The binder, a nanobody, covers a surface formed by one helix and the neighbouring strands and loops of a nuclear transport factor 2 family protein from Frankiaceae. The helix presents mostly small or nonpolar side chains, with aromatic and charged residues lying to either side.

Target sequence: MAVFHSAATAAAGTGTDQLVHRLLAAVGGGNWDELSEILHPEFTITEPRSLPWGGVHIGIGSYITLMTAIVGMFDLDFRTEWLLRQGDRMILRATVTFTDRATGNNVAMPTVELFTISGGLLRASEVYFADTAALLALLPSAG

Starting nanobody: QVQLVESGGGLVQPGRSLRLSCAASGYLVEFLVFAWYRQAPGKQRELVASITYYGRTDYADSVKGRFTISRDNGKNTVYLQMNSLKPEDTAVYYCNVPYSNYWGQGTQVTVSS

Backbone model:
């Protein structure tokens, strides 16, 4: 079952250069069992703190549950624009459209994700959304 | 990891009501979307209802107006109130977290005179 829609720009390269593309394909396709070949066991993803699920999530299992929560709320259209690598760091630039599954309301925004590679695997990710306030506006008022 | 445990199924007469429960435990369960699916004999499994962590709901056309999904975030429990039951509602009902491999074991609902 597809988890989110992703249109990736084909990248040249081998080995660890493909880790981010492999991650997006595996998560987008719901292929959770493949993640142990892509992510370090202690893989850490940091989401913007202003979001209800924001902060640091440690481990492959935590990452899977986090992604499940997010895509359960939103239909995601994840369009990769470019990917750069320097050493053990990678920078993913994408445009993501978040569509609330219940209402159909949506917002699109630039995103940046900073990855670290260790031991041939993705070790960490920091996620930056251009407009967390716009994303929060899709959620019910806090009151 | 997330665990889901259903309860509340049984045998009832047409026109009666049942309430199913799904107790969820594990990581980030307070943020998960929950769904009820059902599978009748010889049929494909079908979505019945879903609910987000902030309470927005969606229903299959066949159950709208009769079934209500709700959740108690303090207990991490999801409910399916099934009113005006029909023989066509006979199925195993499953609790699920959409887009995941997290499924309960199912609870049988039989509607028969």
């Amino acid at each position: 079952m597809a988890v989110f829609h992703s249109a990736a720009t084909a990248a040249a390269g081998t080995g660890t250069d493909q880790l981010v593309h492999r991650l997006l394909a595996a998560v987008g396709g719901g292929n959770w069992d493949e993640l142990s070949e892509i992510l370090h066991p202690e893989f850490t993803i940091t989401e913007p703190r202003s979001l209800p699920w924001g902060g640091v999530h440690i481990g492959i299992g935590s990452y899977i549950t986090l992604m499940t929560a997010i895509v359960g709320m939103f239909d995601l259209d994840f369009r990769t624009e470019w990917l750069l690598r320097q050493g053990d760091r990678m920078i993913l630039r994408a445009t993501v459209t978040f569509t609330d599954r219940a209402t159909g309301n949506n917002v699109a925004m630039p995103t940046v994700e900073l990855f670290t590679i260790s031991g041939g695997l993705l070790r960490a990710s920091e996620v930056y959304f251009a407009d967390t306030a716009a994303l929060l506006a899709l959620l019910p008022s806090a009151g | 990891q997330v665990q889901l445990v259903e309860s509340g199924g049984g045998l009832v007469q047409p026109g009666r009501s049942l309430r199913l429960s799904c107790a969820a435990s594990g990581y980030l369960v307070e943020f998960l979307v929950f769904a009820w699916y059902r599978q009748a004999p010889g049929k494909q499994r079908e979505l019945v209802a879903s609910i987000t962590y902030y309470g927005r709901t969606d229903y299959a056309d066949s159950v709208k107006g009769r079934f209500t999904i709700s959740r108690d975030n303090g207990k991490n429990t999801v409910y399916l109130q099934m009113n005006s039951l029909k023989p066509e509602d006979t199925a195993v009902y499953y609790c699920n977290v959409p887009y995941s491999n997290y499924w309960g074991q199912g609870t049988q609902v039989t509607v028969s005179s």

All structures and binding outcomes described here are computational predictions, and none has been measured experimentally. Residues are numbered sequentially along each chain, without an antibody numbering scheme. Every mutation is in the binder, and each mutant is compared with the template, the best design so far, which changes only where stated.

## Mutant 1: p.Tyr27Ser

Tyr27, in CDR1, hydrogen-bonds to target His57 and rests against Ser62 and Thr65 of the target helix. Replacing it with serine is predicted to weaken binding greatly. The mutant cannot be placed reliably on the target, so its contacts are unknown, but serine may be too short to span this site.

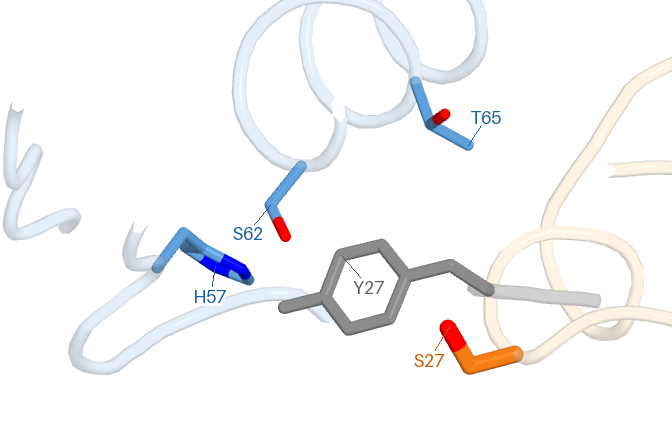
The p.Tyr27Ser mutant laid onto the template's pose, with the old side chain in gray, the new one in orange, and target His57, Ser62 and Thr65 in blue. The close-ups each come from a single predicted structure, whose polar contacts are dashed; a bond that most other predictions lack is treated as absent in the text.

## Mutant 2: p.Tyr27His and p.Tyr99Arg

Histidine replaces Tyr27, and arginine replaces CDR3 Tyr99, which touches target Met1, Val3, Val71 and Gly72 and hydrogen-bonds to Arg101. The pair is predicted to be damaging. His27 keeps tyrosine's partners, whereas Arg99 gains a backbone hydrogen bond to target Trp32 but brings positive charge close to Arg101. Repulsion is a plausible cause, although neither mutation is isolated.

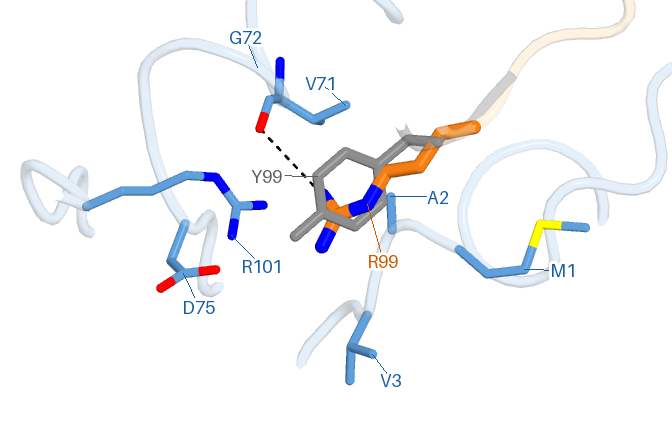
The p.Tyr99Arg site with target Met1, Val3, Val71, Gly72 and Arg101.

## Mutant 3: p.Val33Arg and p.Pro98Arg

Arginines replace CDR1 Val33, which lies against target Gly72, and CDR3 Pro98, which only grazes target Thr68. Together they are predicted to strengthen binding, and both enter the template. Arg33 adds a hydrogen bond to the Gly72 backbone, while Arg98 remains peripheral. The new bond may help, but the gain cannot be assigned to either mutation alone.

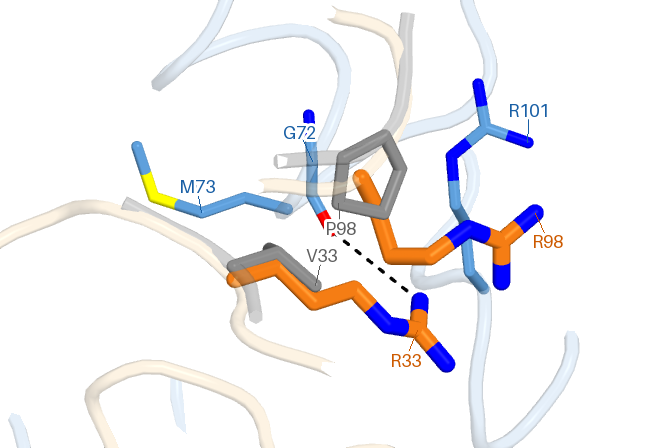
Mutations p.Val33Arg and p.Pro98Arg with target Gly72, Met73 and Arg101.

## Mutant 4: p.Arg33His and p.Tyr54Arg

Arg33, bonded to target Gly72, becomes histidine. Arginine replaces CDR2 Tyr54, which hydrogen-bonds to target Asp100 and contacts Leu139 and Pro140. This combination is predicted to be severely damaging. His33 bonds to the backbone of target Met73 instead, and Arg54 retains only Pro140. From this mutant alone, either change could be responsible.

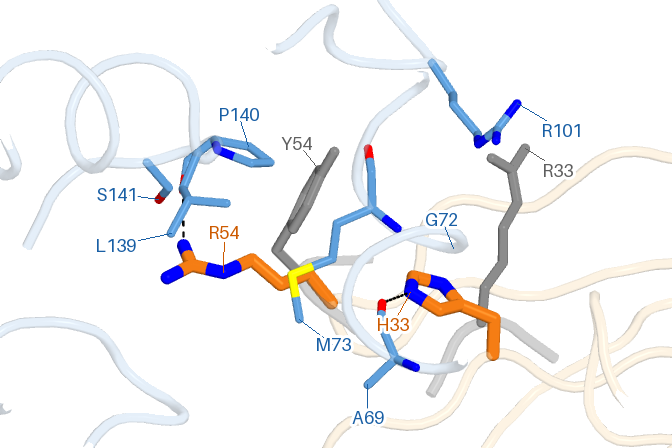
Mutations p.Arg33His and p.Tyr54Arg with target Gly72, Met73, Leu139 and Pro140.

## Mutant 5: p.Tyr27Asn

Asparagine replaces the tyrosine that spans target His57, Ser62 and Thr65. Binding is predicted to weaken sharply. Asn27 hardly reaches these residues, suggesting that a short polar group cannot stand in for the ring.

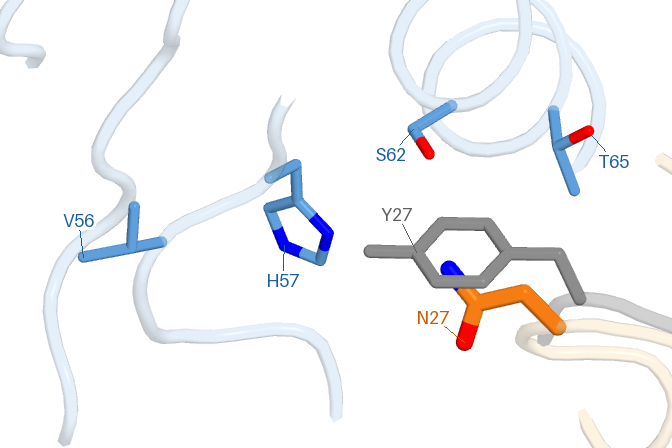
The p.Tyr27Asn site with target Val56, His57, Ser62 and Thr65.

## Mutant 6: p.Arg56Lys and p.Tyr99Leu

Lysine replaces CDR2 Arg56, which contacts target Ala102 and Thr103, and leucine replaces Tyr99 beside target Val71, Gly72 and Arg101. These mutations are predicted to weaken binding substantially. Lys56 keeps only Ala102. Leu99 touches target Met1 and Val71 and makes a backbone hydrogen bond to Trp32, but loses Gly72 and Arg101. Losses at both sites may contribute.

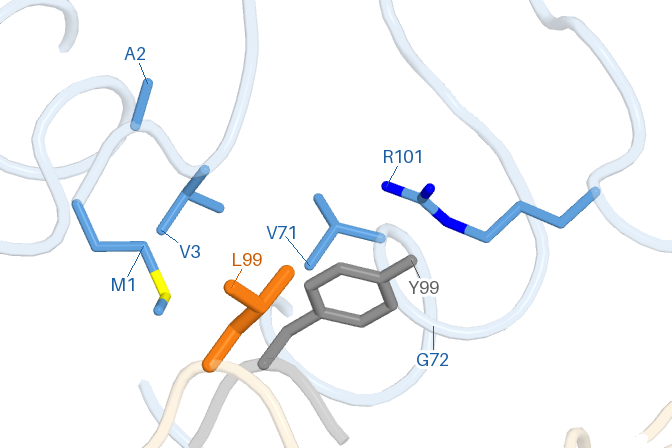
The p.Tyr99Leu site with target Met1, Val71, Gly72 and Arg101.

## Mutant 7: p.Tyr54Phe

This mutation removes only the hydroxyl of Tyr54, the residue bonded to target Asp100 and resting on Leu139 and Pro140. It is predicted to be highly damaging. Phe54 holds only Pro140, and binder Arg33 loses its bond to target Gly72. A wholly nonpolar side chain probably suits the neighbourhood of the acidic Asp100 poorly.

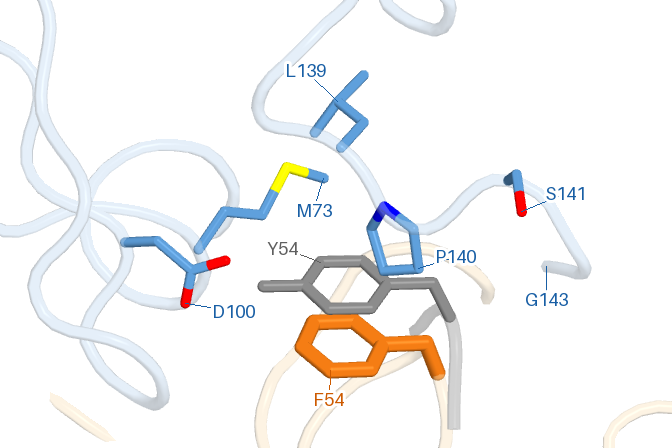
The p.Tyr54Phe site with target Met73, Asp100, Leu139 and Pro140.

## Mutant 8: p.Tyr27Arg

Arginine, long and charged, takes the place of Tyr27 against target His57, Ser62 and Thr65. The exchange is predicted to weaken binding greatly. Arg27 merely brushes target Val56, His57 and Thr65, so length appears to be no substitute for a flat ring.

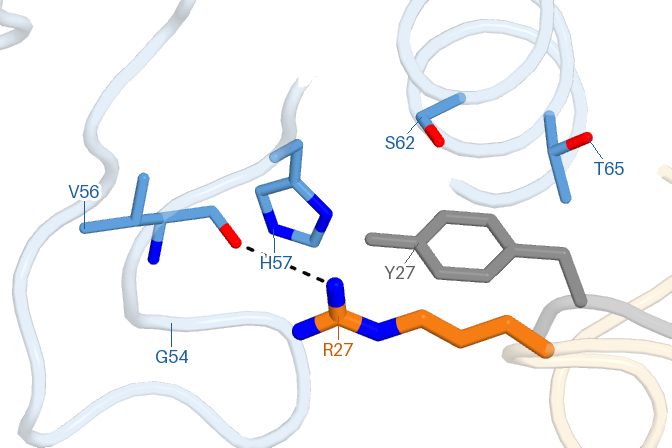
The p.Tyr27Arg site with target Val56, His57, Ser62 and Thr65.

## Mutant 9: p.Tyr27Gln

Glutamine replaces the same tyrosine at target His57, Ser62 and Thr65, and is predicted to be severely damaging. Yet Gln27 hydrogen-bonds to His57 and Ser62 and still touches Thr65, so its own contacts do not explain the result. Loss of the rigid ring may matter, as may contacts lost elsewhere, such as that between binder Phe31 and target Trp53.

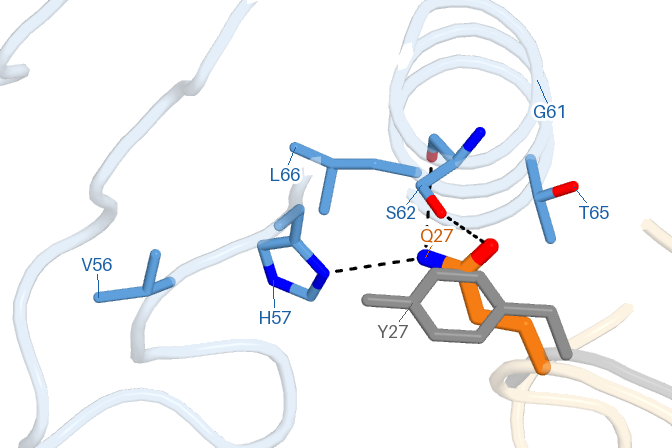
The p.Tyr27Gln site with target His57, Gly61, Ser62 and Thr65.

## Mutant 10: p.Tyr54Val and p.Val97Gln

Valine replaces Tyr54, the partner of target Asp100, Leu139 and Pro140, while glutamine replaces CDR3 Val97, in marginal contact with target Thr68. Binding is predicted to weaken drastically, and no dependable model of the complex emerges. A nonpolar residue at binder position 54 is again suspect, though Gln97 may share responsibility.

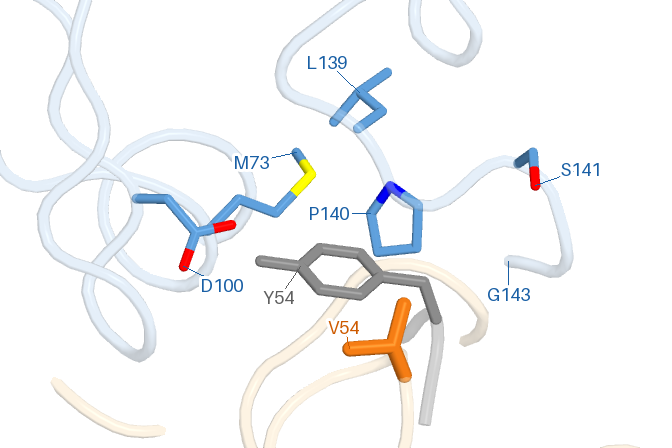
The p.Tyr54Val site with target Met73, Asp100, Leu139 and Pro140.

## Mutant 11: p.Leu28Phe

CDR1 Leu28 sits against target His57, Thr65 and Leu66. Enlarging it to phenylalanine is predicted to weaken binding. Phe28 reaches target Trp53 and Ala69 but leaves Thr65, while binder Phe31 loses Trp53 and binder Tyr102 loses its hydrogen bond to Thr65. The extra bulk seems to gain contacts at its neighbours' expense.

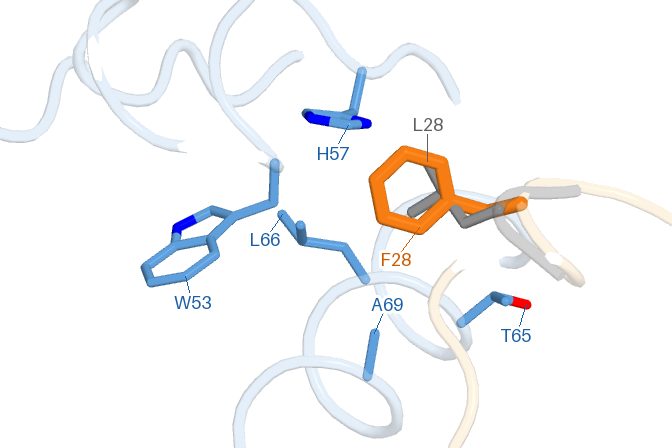
The p.Leu28Phe site with target Trp53, His57, Thr65, Leu66 and Ala69.

## Mutant 12: p.Tyr99Ser

Tyr99 covers target Val71 and Gly72 and hydrogen-bonds to Arg101. Serine here is predicted to be very damaging. It only skims target Trp32, Thr68 and Val71, which suggests that the ring is needed both to cover the helix and to carry the hydroxyl out to Arg101.

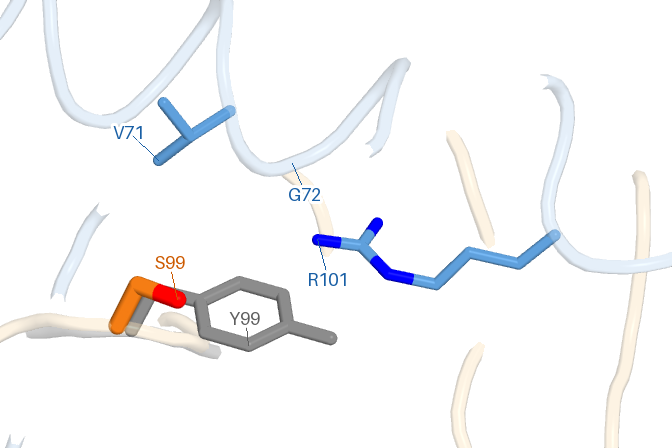
The p.Tyr99Ser site with target Val71, Gly72 and Arg101.

## Mutant 13: p.Tyr54Arg

Arginine replaces Tyr54 at target Asp100, Leu139 and Pro140, now without a second mutation. It is predicted to be tolerated, with binding about unchanged, and is not carried forward. Arg54 forms a salt bridge with Asp100, bonds to the backbone of target Leu138 and touches Ala102 and Pro140, plausibly compensating for the tyrosine. This implicates His33 in the decline of mutant 4, at least alongside Arg54.

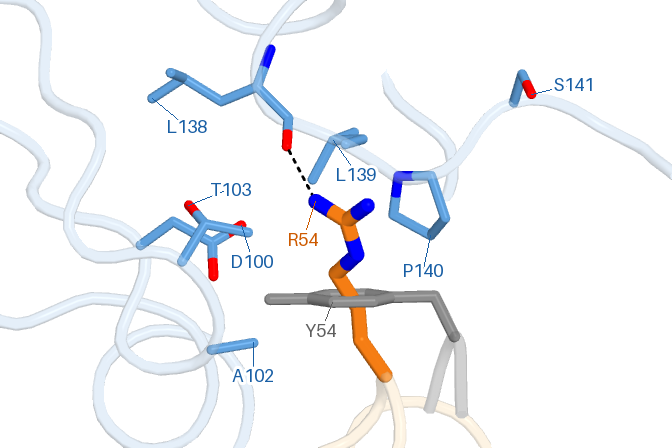
The p.Tyr54Arg site with target Asp100, Ala102, Leu138 and Pro140.

## Mutant 14: p.Phe31Leu

CDR1 Phe31 lies against Pro52 and Trp53 in a target loop. Leucine in its place is predicted to be advantageous and joins the template. Leu31 has the same partners, so the contacts leave the gain unexplained. A smaller nonpolar side chain may simply fit more easily.

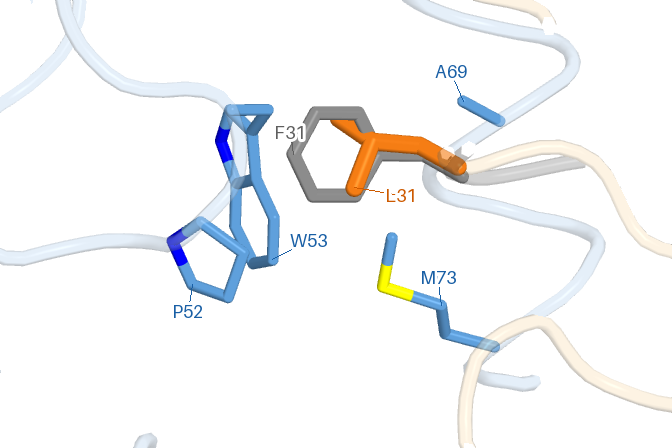
The p.Phe31Leu site with target Pro52, Trp53, Ala69 and Met73.

## Mutant 15: p.Tyr54Arg with Leu31

In the template carrying Leu31, Tyr54 still bonds to target Asp100 and touches Leu139 and Pro140. Changing it to arginine is predicted to strengthen binding, and the mutation is kept. Arg54 contacts only Leu139, while binder Arg56 gains Pro140, binder Leu32 gains target Thr68, and binder Arg33 loses its bond to target Gly72. The benefit may come from this wider adjustment, and the contrast with mutant 13 suggests that a mutation's effect depends on its background.

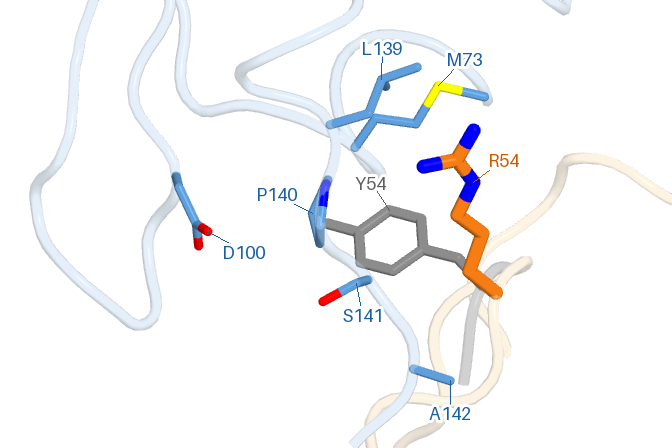
The p.Tyr54Arg site with target Met73, Asp100, Leu139 and Pro140.

## The final design and the target's preferences

The best design overall carries p.Phe31Leu, p.Val33Arg, p.Tyr54Arg and p.Pro98Arg. It is predicted to bind far better than the starting nanobody, and its interface is modelled with confidence.

Final nanobody: QVQLVESGGGLVQPGRSLRLSCAASGYLVELLRFAWYRQAPGKQRELVASITYRGRTDYADSVKGRFTISRDNGKNTVYLQMNSLKPEDTAVYYCNVRYSNYWGQGTQVTVSS

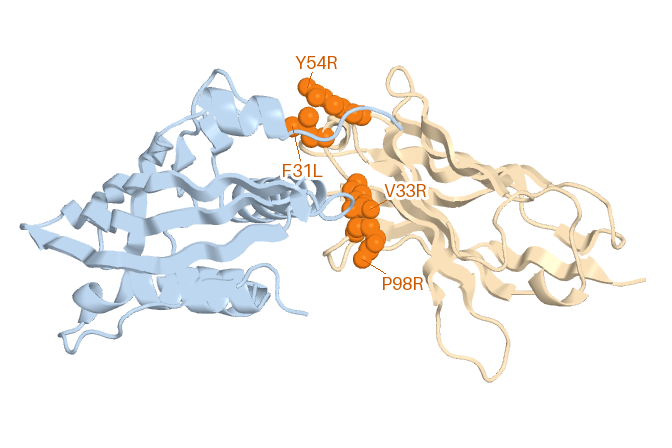
The final complex, with the target in pale blue, the binder in pale orange, and side chains that differ from the start as orange spheres.

The predictions favor two binder tyrosines as anchors: Tyr27 against target His57, Ser62 and Thr65, and Tyr99 against target Val71, Gly72 and Arg101. Each combines a broad ring with a hydrogen-bonding tip. Leucine is preferred to phenylalanine at binder position 28, on the target helix, and at position 31, beside target Pro52 and Trp53.

Binder position 54 favors a long side chain with a polar end, either tyrosine or, better still alongside Leu31, arginine. In the final model it is the neighbouring binder Arg56 that forms a salt bridge with target Asp100. Binder Arg33 and Arg98 are favored as a pair, although Arg33 ends up without its hydrogen bond and near the like charge of target Arg101.

The predictions argue against replacing either anchoring tyrosine, adding bulk at position 28 or making position 54 purely nonpolar. Less directly, they also disfavor histidine at position 33.